Mutational analysis of a nanobody against ribosomal protein uL23

The target is the archaeal large ribosomal subunit protein uL23: MKRTIILEKVKATEKVVRQIETENVLVFVVDRSISKPEIKKEVENVFDVEVQKVRTHTSKNKKIAYVKLKPEFVAADVATKLGVI

The starting nanobody, numbered sequentially like the target, is: EVQVVESGGGLVQPGGSLRLSCAASGFTSSSFDGPLGWYRQAPGNQHERVAIIFSDGSIKYPDSVKGRFTISRDNAKNTGYLQMNSLKSEDTAVYYCATILRDSRGRPVLYWGQGTQVTVSS

The predicted pose of the binder on its target:
């Protein structure tokens, strides 16, 4: 049995690293059918964080999710603990 | 190419113990020092995090398993573990591990195993 995969990739380009540091966001690639509430819940559950807001846009049949963490969490620290920066 | 495989599931009586393993393979440009998480899903429920170890070594458990479950890893063997003690019927689920590894181009990718069934029943 396979679980449904919501979070596929973590983006860590130079531009995204600046956004992590300045906007307190983590950036993921998800399937375009996945909703903002689903993304929020998955990120909170998988990485044990609290999400303030999710923004999305669709690019090349995939959805890019900008997941802003609540102020109690520092996205740069989370990204470092995840080994993505 | 990159594979993550769980093992160690089975049938056990309440109060029993099981040790799950999560073996990562197929990567050549990444070390097994990224985050490692264990998750479970029972029928009709969304998945639940039961343990996570971050790349800095810090560990978190939800209250539902704290004191009963222990996550660990052996980076030399590219393997993570979940020791589950004092098992209860509500721990019955498919258990999945997940980790972040870098692909051949250095991009961080979240990999999930296919799951191992744990059944706690008298």
């Amino acid at each position: 049995m396979k679980r449904t995969i919501i979070l596929e990739k973590v983006k860590a380009t130079e531009k995204v690293v600046r956004q992590i540091e300045t906007e307190n966001v983590l950036v993921f690639v998800v399937d375009r059918s996945i909703s903002k509430p689903e993304i929020k819940k998955e990120v909170e559950n998988v990485f044990d964080v609290e999400v303030q807001k999710v923004r999305t846009h669709t690019s090349k049949n995939k959805k890019i999710a900008y997941v802003k963490l609540k102020p109690e969490f520092v996205a740069a620290d989370v990204a470092t603990k995840l080994g993505v920066i | 190419e990159v594979q993550v495989v769980e093992s160690g599931g089975g049938l056990v009586q309440p109060g029993g113990s099981l040790r799950l393993s999560c073996a990562a393979s197929g990567f050549t440009s990444s070390s097994f020092d990224g985050p490692l998480g264990w998750y479970r899903q029972a029928p009709g429920n969304q998945h639940e995090r039961v343990a996570i170890i971050f790349s800095d070594g810090s560990i978190k458990y939800p209250d539902s398993v704290k004191g009963r479950f222990t996550i660990s890893r052996d980076n030399a063997k590219n393997t993570g573990y979940l020791q589950m003690n004092s098992l209860k019927s509500e721990d019955t689920a498919v258990y999945y591990c997940a980790t972040i590894l870098r692909d051949s181009r250095g991009r961080p990718v979240l990999y999930w195993g296919q799951g191992t069934q744990v059944t706690v029943s008298s």

Every structure and outcome described here reflects a computed view of the interface, not a laboratory measurement.

The first mutant, D56W/I100M/L110W, is predicted to bind far more weakly than its parent, the starting design. In the parent, D56 in CDR2 lies against target K81, while in CDR3 I100 meets target L82 and V84 and L110 rests on target L7. The mutant cannot be placed reliably. The tryptophans may be too bulky, but no single mutation can be blamed.

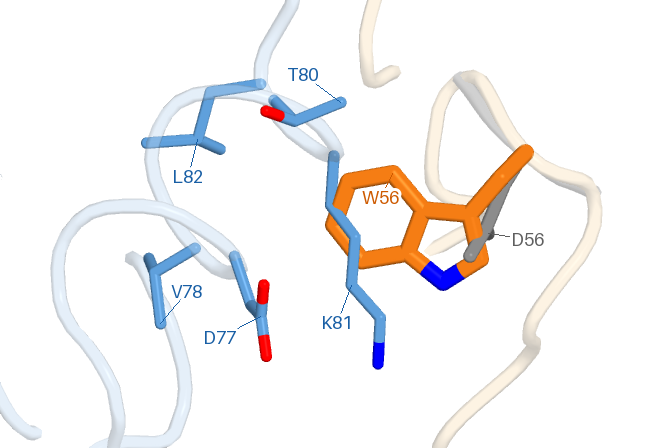
D56W overlaid on the parent's pose near target K81 and L82, with the old side chain gray, the new one orange and target residues blue. Here and below, any dashes link polar atoms that lie close in one sampled model; the text goes by what most predictions agree on, which may be fewer bonds.

F32M/R102E/P108S renders the binder far less potent in the prediction. F32 in CDR1 has no stable contact, but in CDR3 R102 hydrogen-bonds to the backbone of target G83 and V84, and P108 sits against target V10, A12 and V84. No dependable binding mode emerges, plausibly because these CDR3 contacts are disturbed.

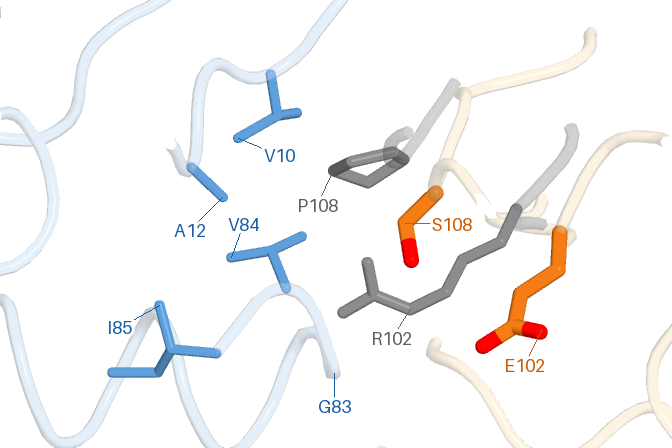
P108S and R102E overlaid on the parent's pose, with target V10, A12, G83 and V84.

If G57S/R102E is applied, binding is expected to fall sharply. G57 in CDR2 makes no steady contact, and the mutant's placement is uncertain. Glutamate cannot donate hydrogen bonds to backbone carbonyls as arginine does, which could explain the loss, although removing glycine may also strain CDR2.

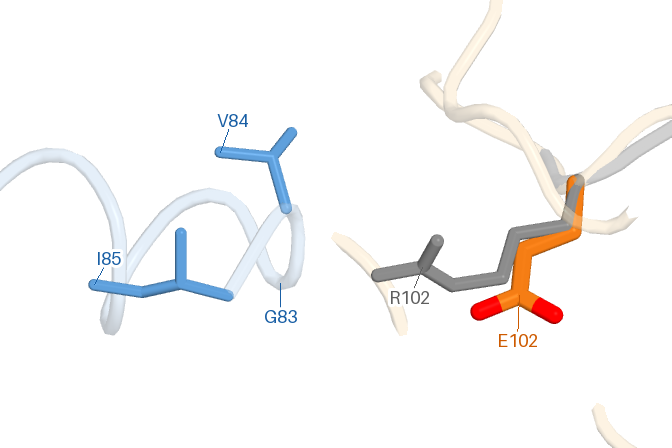
R102E overlaid on the parent's pose, with target G83, V84 and I85.

Swapped into the parent, S55W/P108V severely impairs modelled binding. S55 in CDR2 originally hydrogen-bonds to the backbone of target K81 and G83. The mutant gives up both this small hydroxyl side chain and the rigid CDR3 proline, but its pose is too uncertain to show which matters.

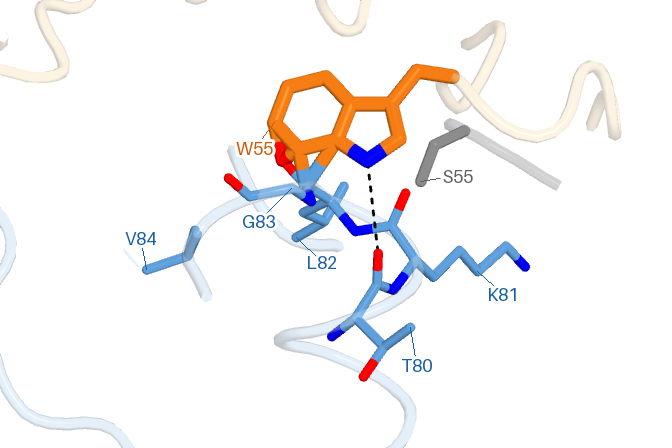
S55W beside target K81, L82 and G83.

With the parent as the baseline, R102I/P108I lowers predicted affinity. Isoleucine might seem suited to target V10 and V84, yet no well-defined complex results. Hydrophobicity alone apparently does not replace the arginine's hydrogen bonding and the proline's shape.

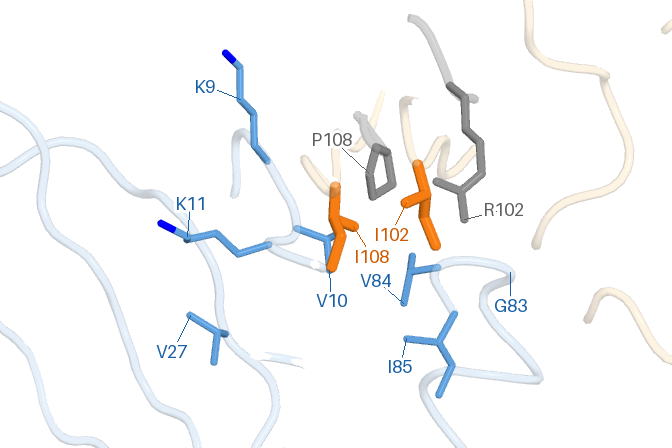
P108I and R102I overlaid on the parent's pose, with target V10, G83 and V84.

The P35M/S55A mutant is predicted to bind more tightly and becomes the parent. In CDR1, P35 touches target L82, whereas M35 also reaches F47 and forms a backbone hydrogen bond with L82, plausibly through the amide hydrogen that proline lacks. A55 loses the serine hydroxyl but keeps its backbone bond to target K81 and packs against that residue. Either mutation may contribute.

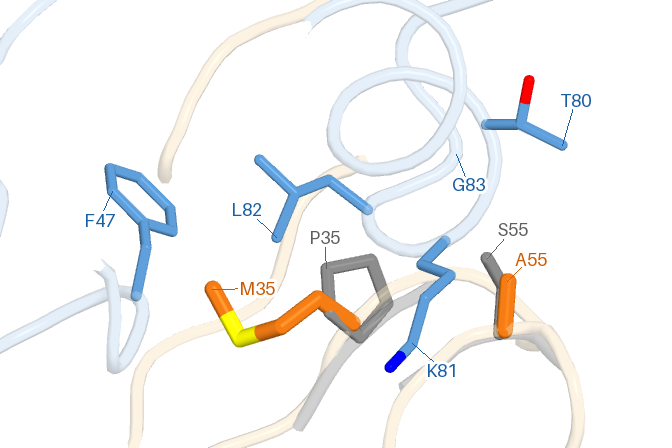
S55A and P35M with target F47, K81 and L82.

F54L/A55W leaves the binder much less potent in the prediction. In the parent's CDR2, F54 covers target K81 and L82, and A55 lies close against K81. The mutant has no reliable pose, so the lost aromatic ring and crowding by tryptophan both remain possible causes.

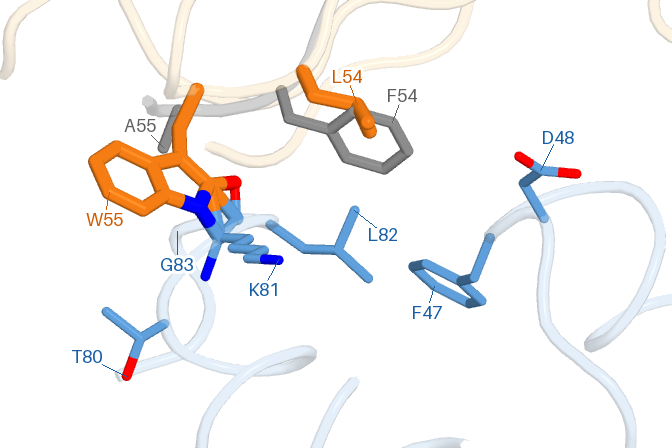
A55W and F54L with target F47, K81 and L82.

With G34Y/L110Y applied, computed binding drops steeply. Y34 in CDR1 packs against target G83, which the glycine only grazes. Y110 exchanges a backbone bond with target E8 for packing on I5, V46 and F47, while framework H47 and R49 lose hydrogen bonds to target N45. The added bulk seems to come at the expense of existing polar contacts.

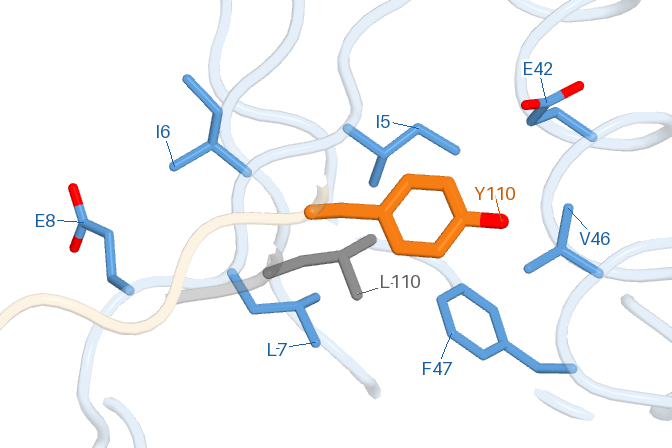
L110Y among target I5, E8, V46 and F47.

Introduced into the parent, I52W/L110M greatly weakens predicted binding. In CDR2, W52 hydrogen-bonds to the backbone of target V46, which isoleucine scarcely reaches. M110 meets target F47 but loses the backbone bond to E8. Binder M35 also leaves F47, and binder H47 loses contacts with target R3 and N45, suggesting that the new residues displace their neighbours.

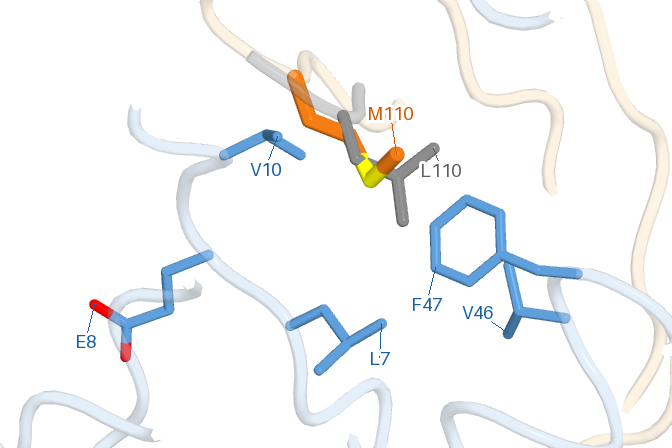
L110M with target L7, E8 and F47.

Relative to the parent, D33N/R107D raises predicted affinity, and both mutations are carried forward. R107 in CDR3 places a positive charge near target K9, whereas D107 forms a salt bridge with it. Residue 33 in CDR1 has no steady contact in either form, so charge complementarity is the likelier explanation, though it is not tested alone.

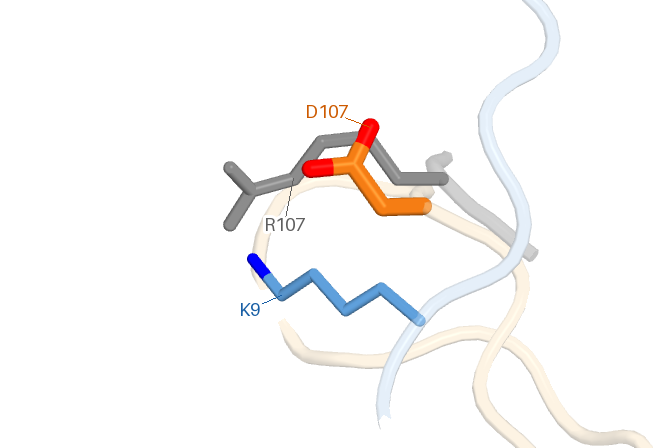
R107D beside target K9.

The I52V/D103S mutant is predicted to bind more weakly than the parent. I52 only brushes target V46 and F47, as D103 in CDR3 does target K9, and neither replacement holds a contact. Binder H47 also loses target R3, and binder L110 loses target L7, so these marginal residues may support the interface indirectly.

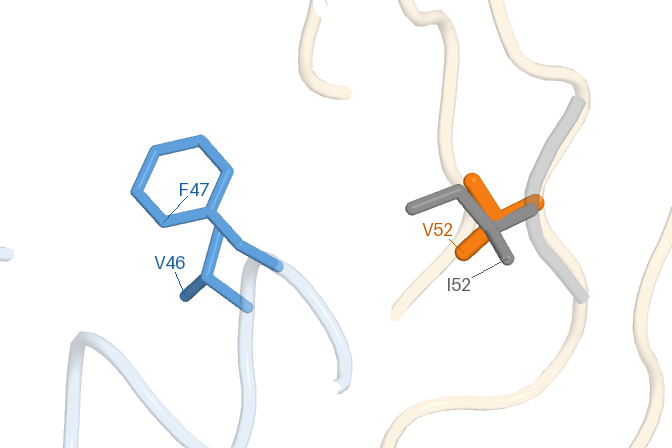
I52V near target V46 and F47.

D103T/L110A makes the modelled binder less potent. T103 has no stable contact, and A110 engages target E8 where leucine rests on L7. The pose shifts, with framework Y39 moving from target V46 to T4 and I5. The leucine side chain may therefore help keep the nanobody in register.

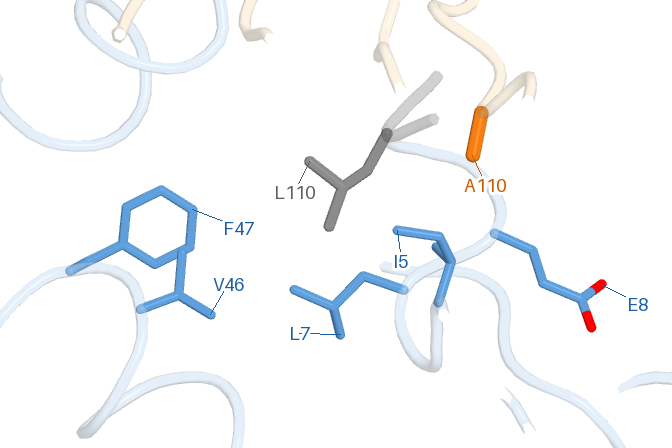
L110A with target I5, L7 and E8.

If F54P/K60G/P108S is introduced, binding is predicted to decline greatly. P54 retains target K81 but not L82, and G60 in CDR2 forfeits the salt bridge to target D48. S108 keeps its backbone bond to target V10 but no longer packs against it. Each mutation removes an interaction, and the losses probably accumulate.

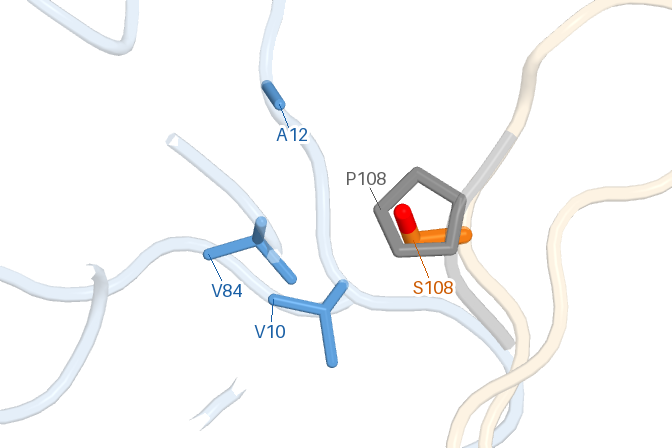
P108S with target V10, A12 and V84.

Placed in the parent, F54Y/A55R/D107R boosts predicted binding, and this mutant becomes the new parent. Y54 preserves the aromatic packing and adds a hydrogen bond to the backbone of target F47. R55 retains the contacts with target K81, lies along G83 and bonds to the backbone of the terminal I85. Restoring R107 removes the salt bridge to target K9, which is thus dispensable in this combination.

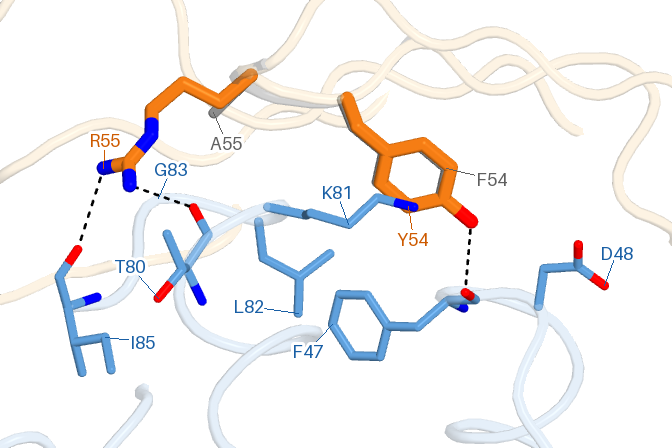
A55R and F54Y with target F47, K81, G83 and I85.

Against this parent, R55Y/R102Q lowers computed affinity markedly. Y55 still packs against target K81 and G83 but loses the bond to I85, and Q102 does not maintain the bond to G83. The target's C-terminal backbone appears to suit the long reach and hydrogen-bond donors of arginine.

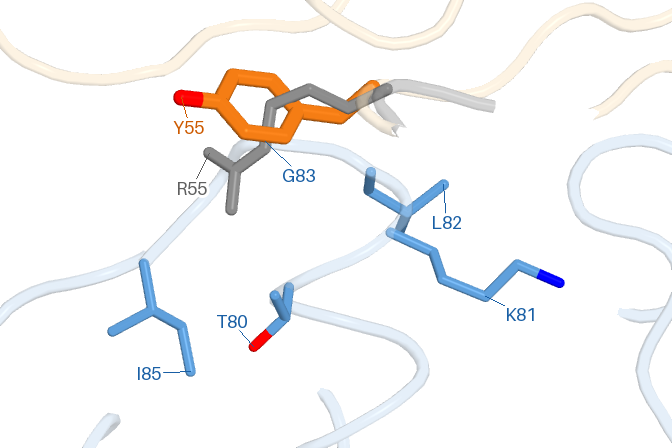
R55Y with target K81, G83 and I85.

The D56G/I100D/R102S mutant is expected to bind far more weakly. The parent residues contact target K81, L82 and G83, respectively, and the mutant has no trustworthy placement. A carboxylate beside the hydrophobic L82 is probably costly, as may be the shortening of the other two residues.

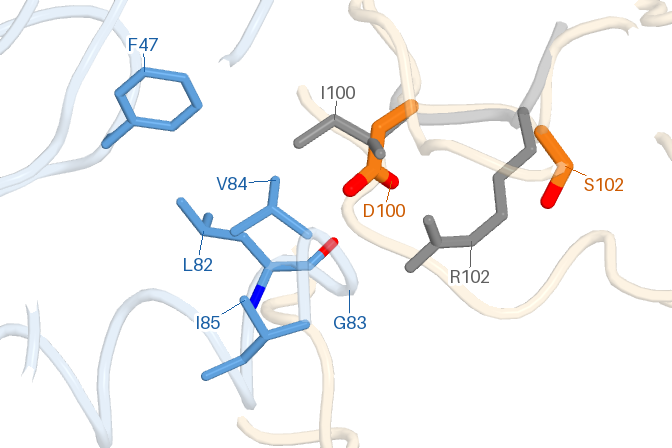
I100D and R102S overlaid on the parent's pose, with target L82, G83 and V84.

Y54W/I100M leaves predicted potency about the same, and the parent is retained. W54 packs against target D48 and K81, giving up L82 and the bond to the F47 backbone. M100 keeps target L82 and extends to V10 and V84. Gains and losses may cancel, or both mutations may be nearly neutral.

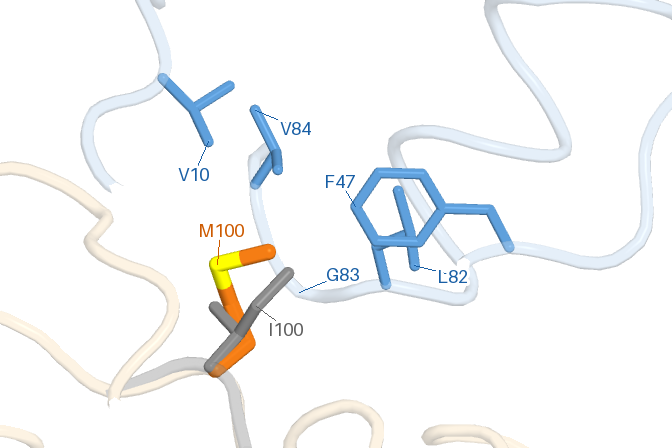
I100M with target V10, L82 and V84.

When R102W/V109Y is applied, modelled binding goes down. W102 still bonds to the backbone of target G83 and adds packing on V84, while Y109 in CDR3 contacts target K9 instead of E8. However, binder P108 loses its backbone bond and packing with target V10, and binder I100 leaves target L82, suggesting that the larger rings unseat the loop.

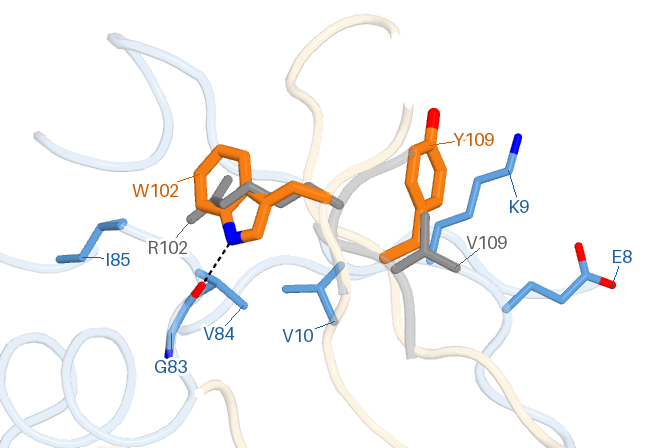
R102W and V109Y with target E8, K9, G83 and V84.

The best design overall is D33N/P35M/F54Y/S55R, which has a confidently modelled interface and is predicted to bind far better than the starting nanobody. Its sequence is: EVQVVESGGGLVQPGGSLRLSCAASGFTSSSFNGMLGWYRQAPGNQHERVAIIYRDGSIKYPDSVKGRFTISRDNAKNTGYLQMNSLKSEDTAVYYCATILRDSRGRPVLYWGQGTQVTVSS

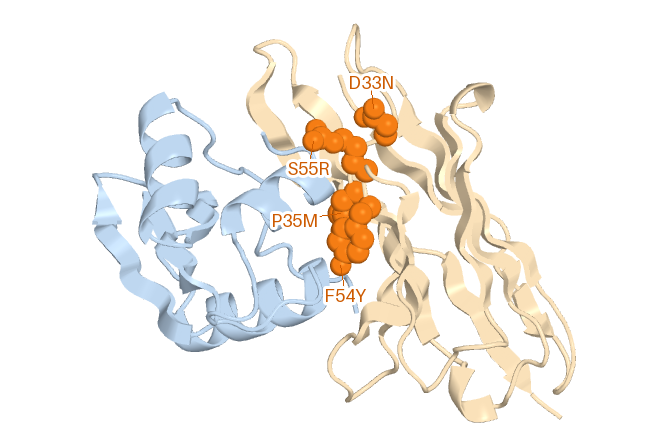
The final complex, with the target pale blue, the binder pale orange and side chains that differ from the start as orange spheres.

The predictions favor a binder that covers the target's hydrophobic F47, L82 and V84 while hydrogen-bonding to the backbone around them. On the binder, this means a flexible nonpolar residue such as methionine at 35, an aromatic ring at 54, isoleucine or methionine at 100, and arginines at 55 and 102 to reach the target's C-terminal segment. P108 and L110 hold CDR3 against target L7, E8 and V10. Binder K60 and framework R49 pair with target D48, and the unmutated Y39, H47 and W112 engage the surface around target R3, N45 and V46.

The predictions disfavor mutants with tryptophan or tyrosine at binder position 55, an acidic residue at 100, or any of the tested replacements for R102, P108 and L110. Because the mutations always come in combination, these preferences are inferences. Overall, new contacts are favored when they leave the existing backbone bonds and framework contacts in place, and added bulk is disfavored when it displaces them.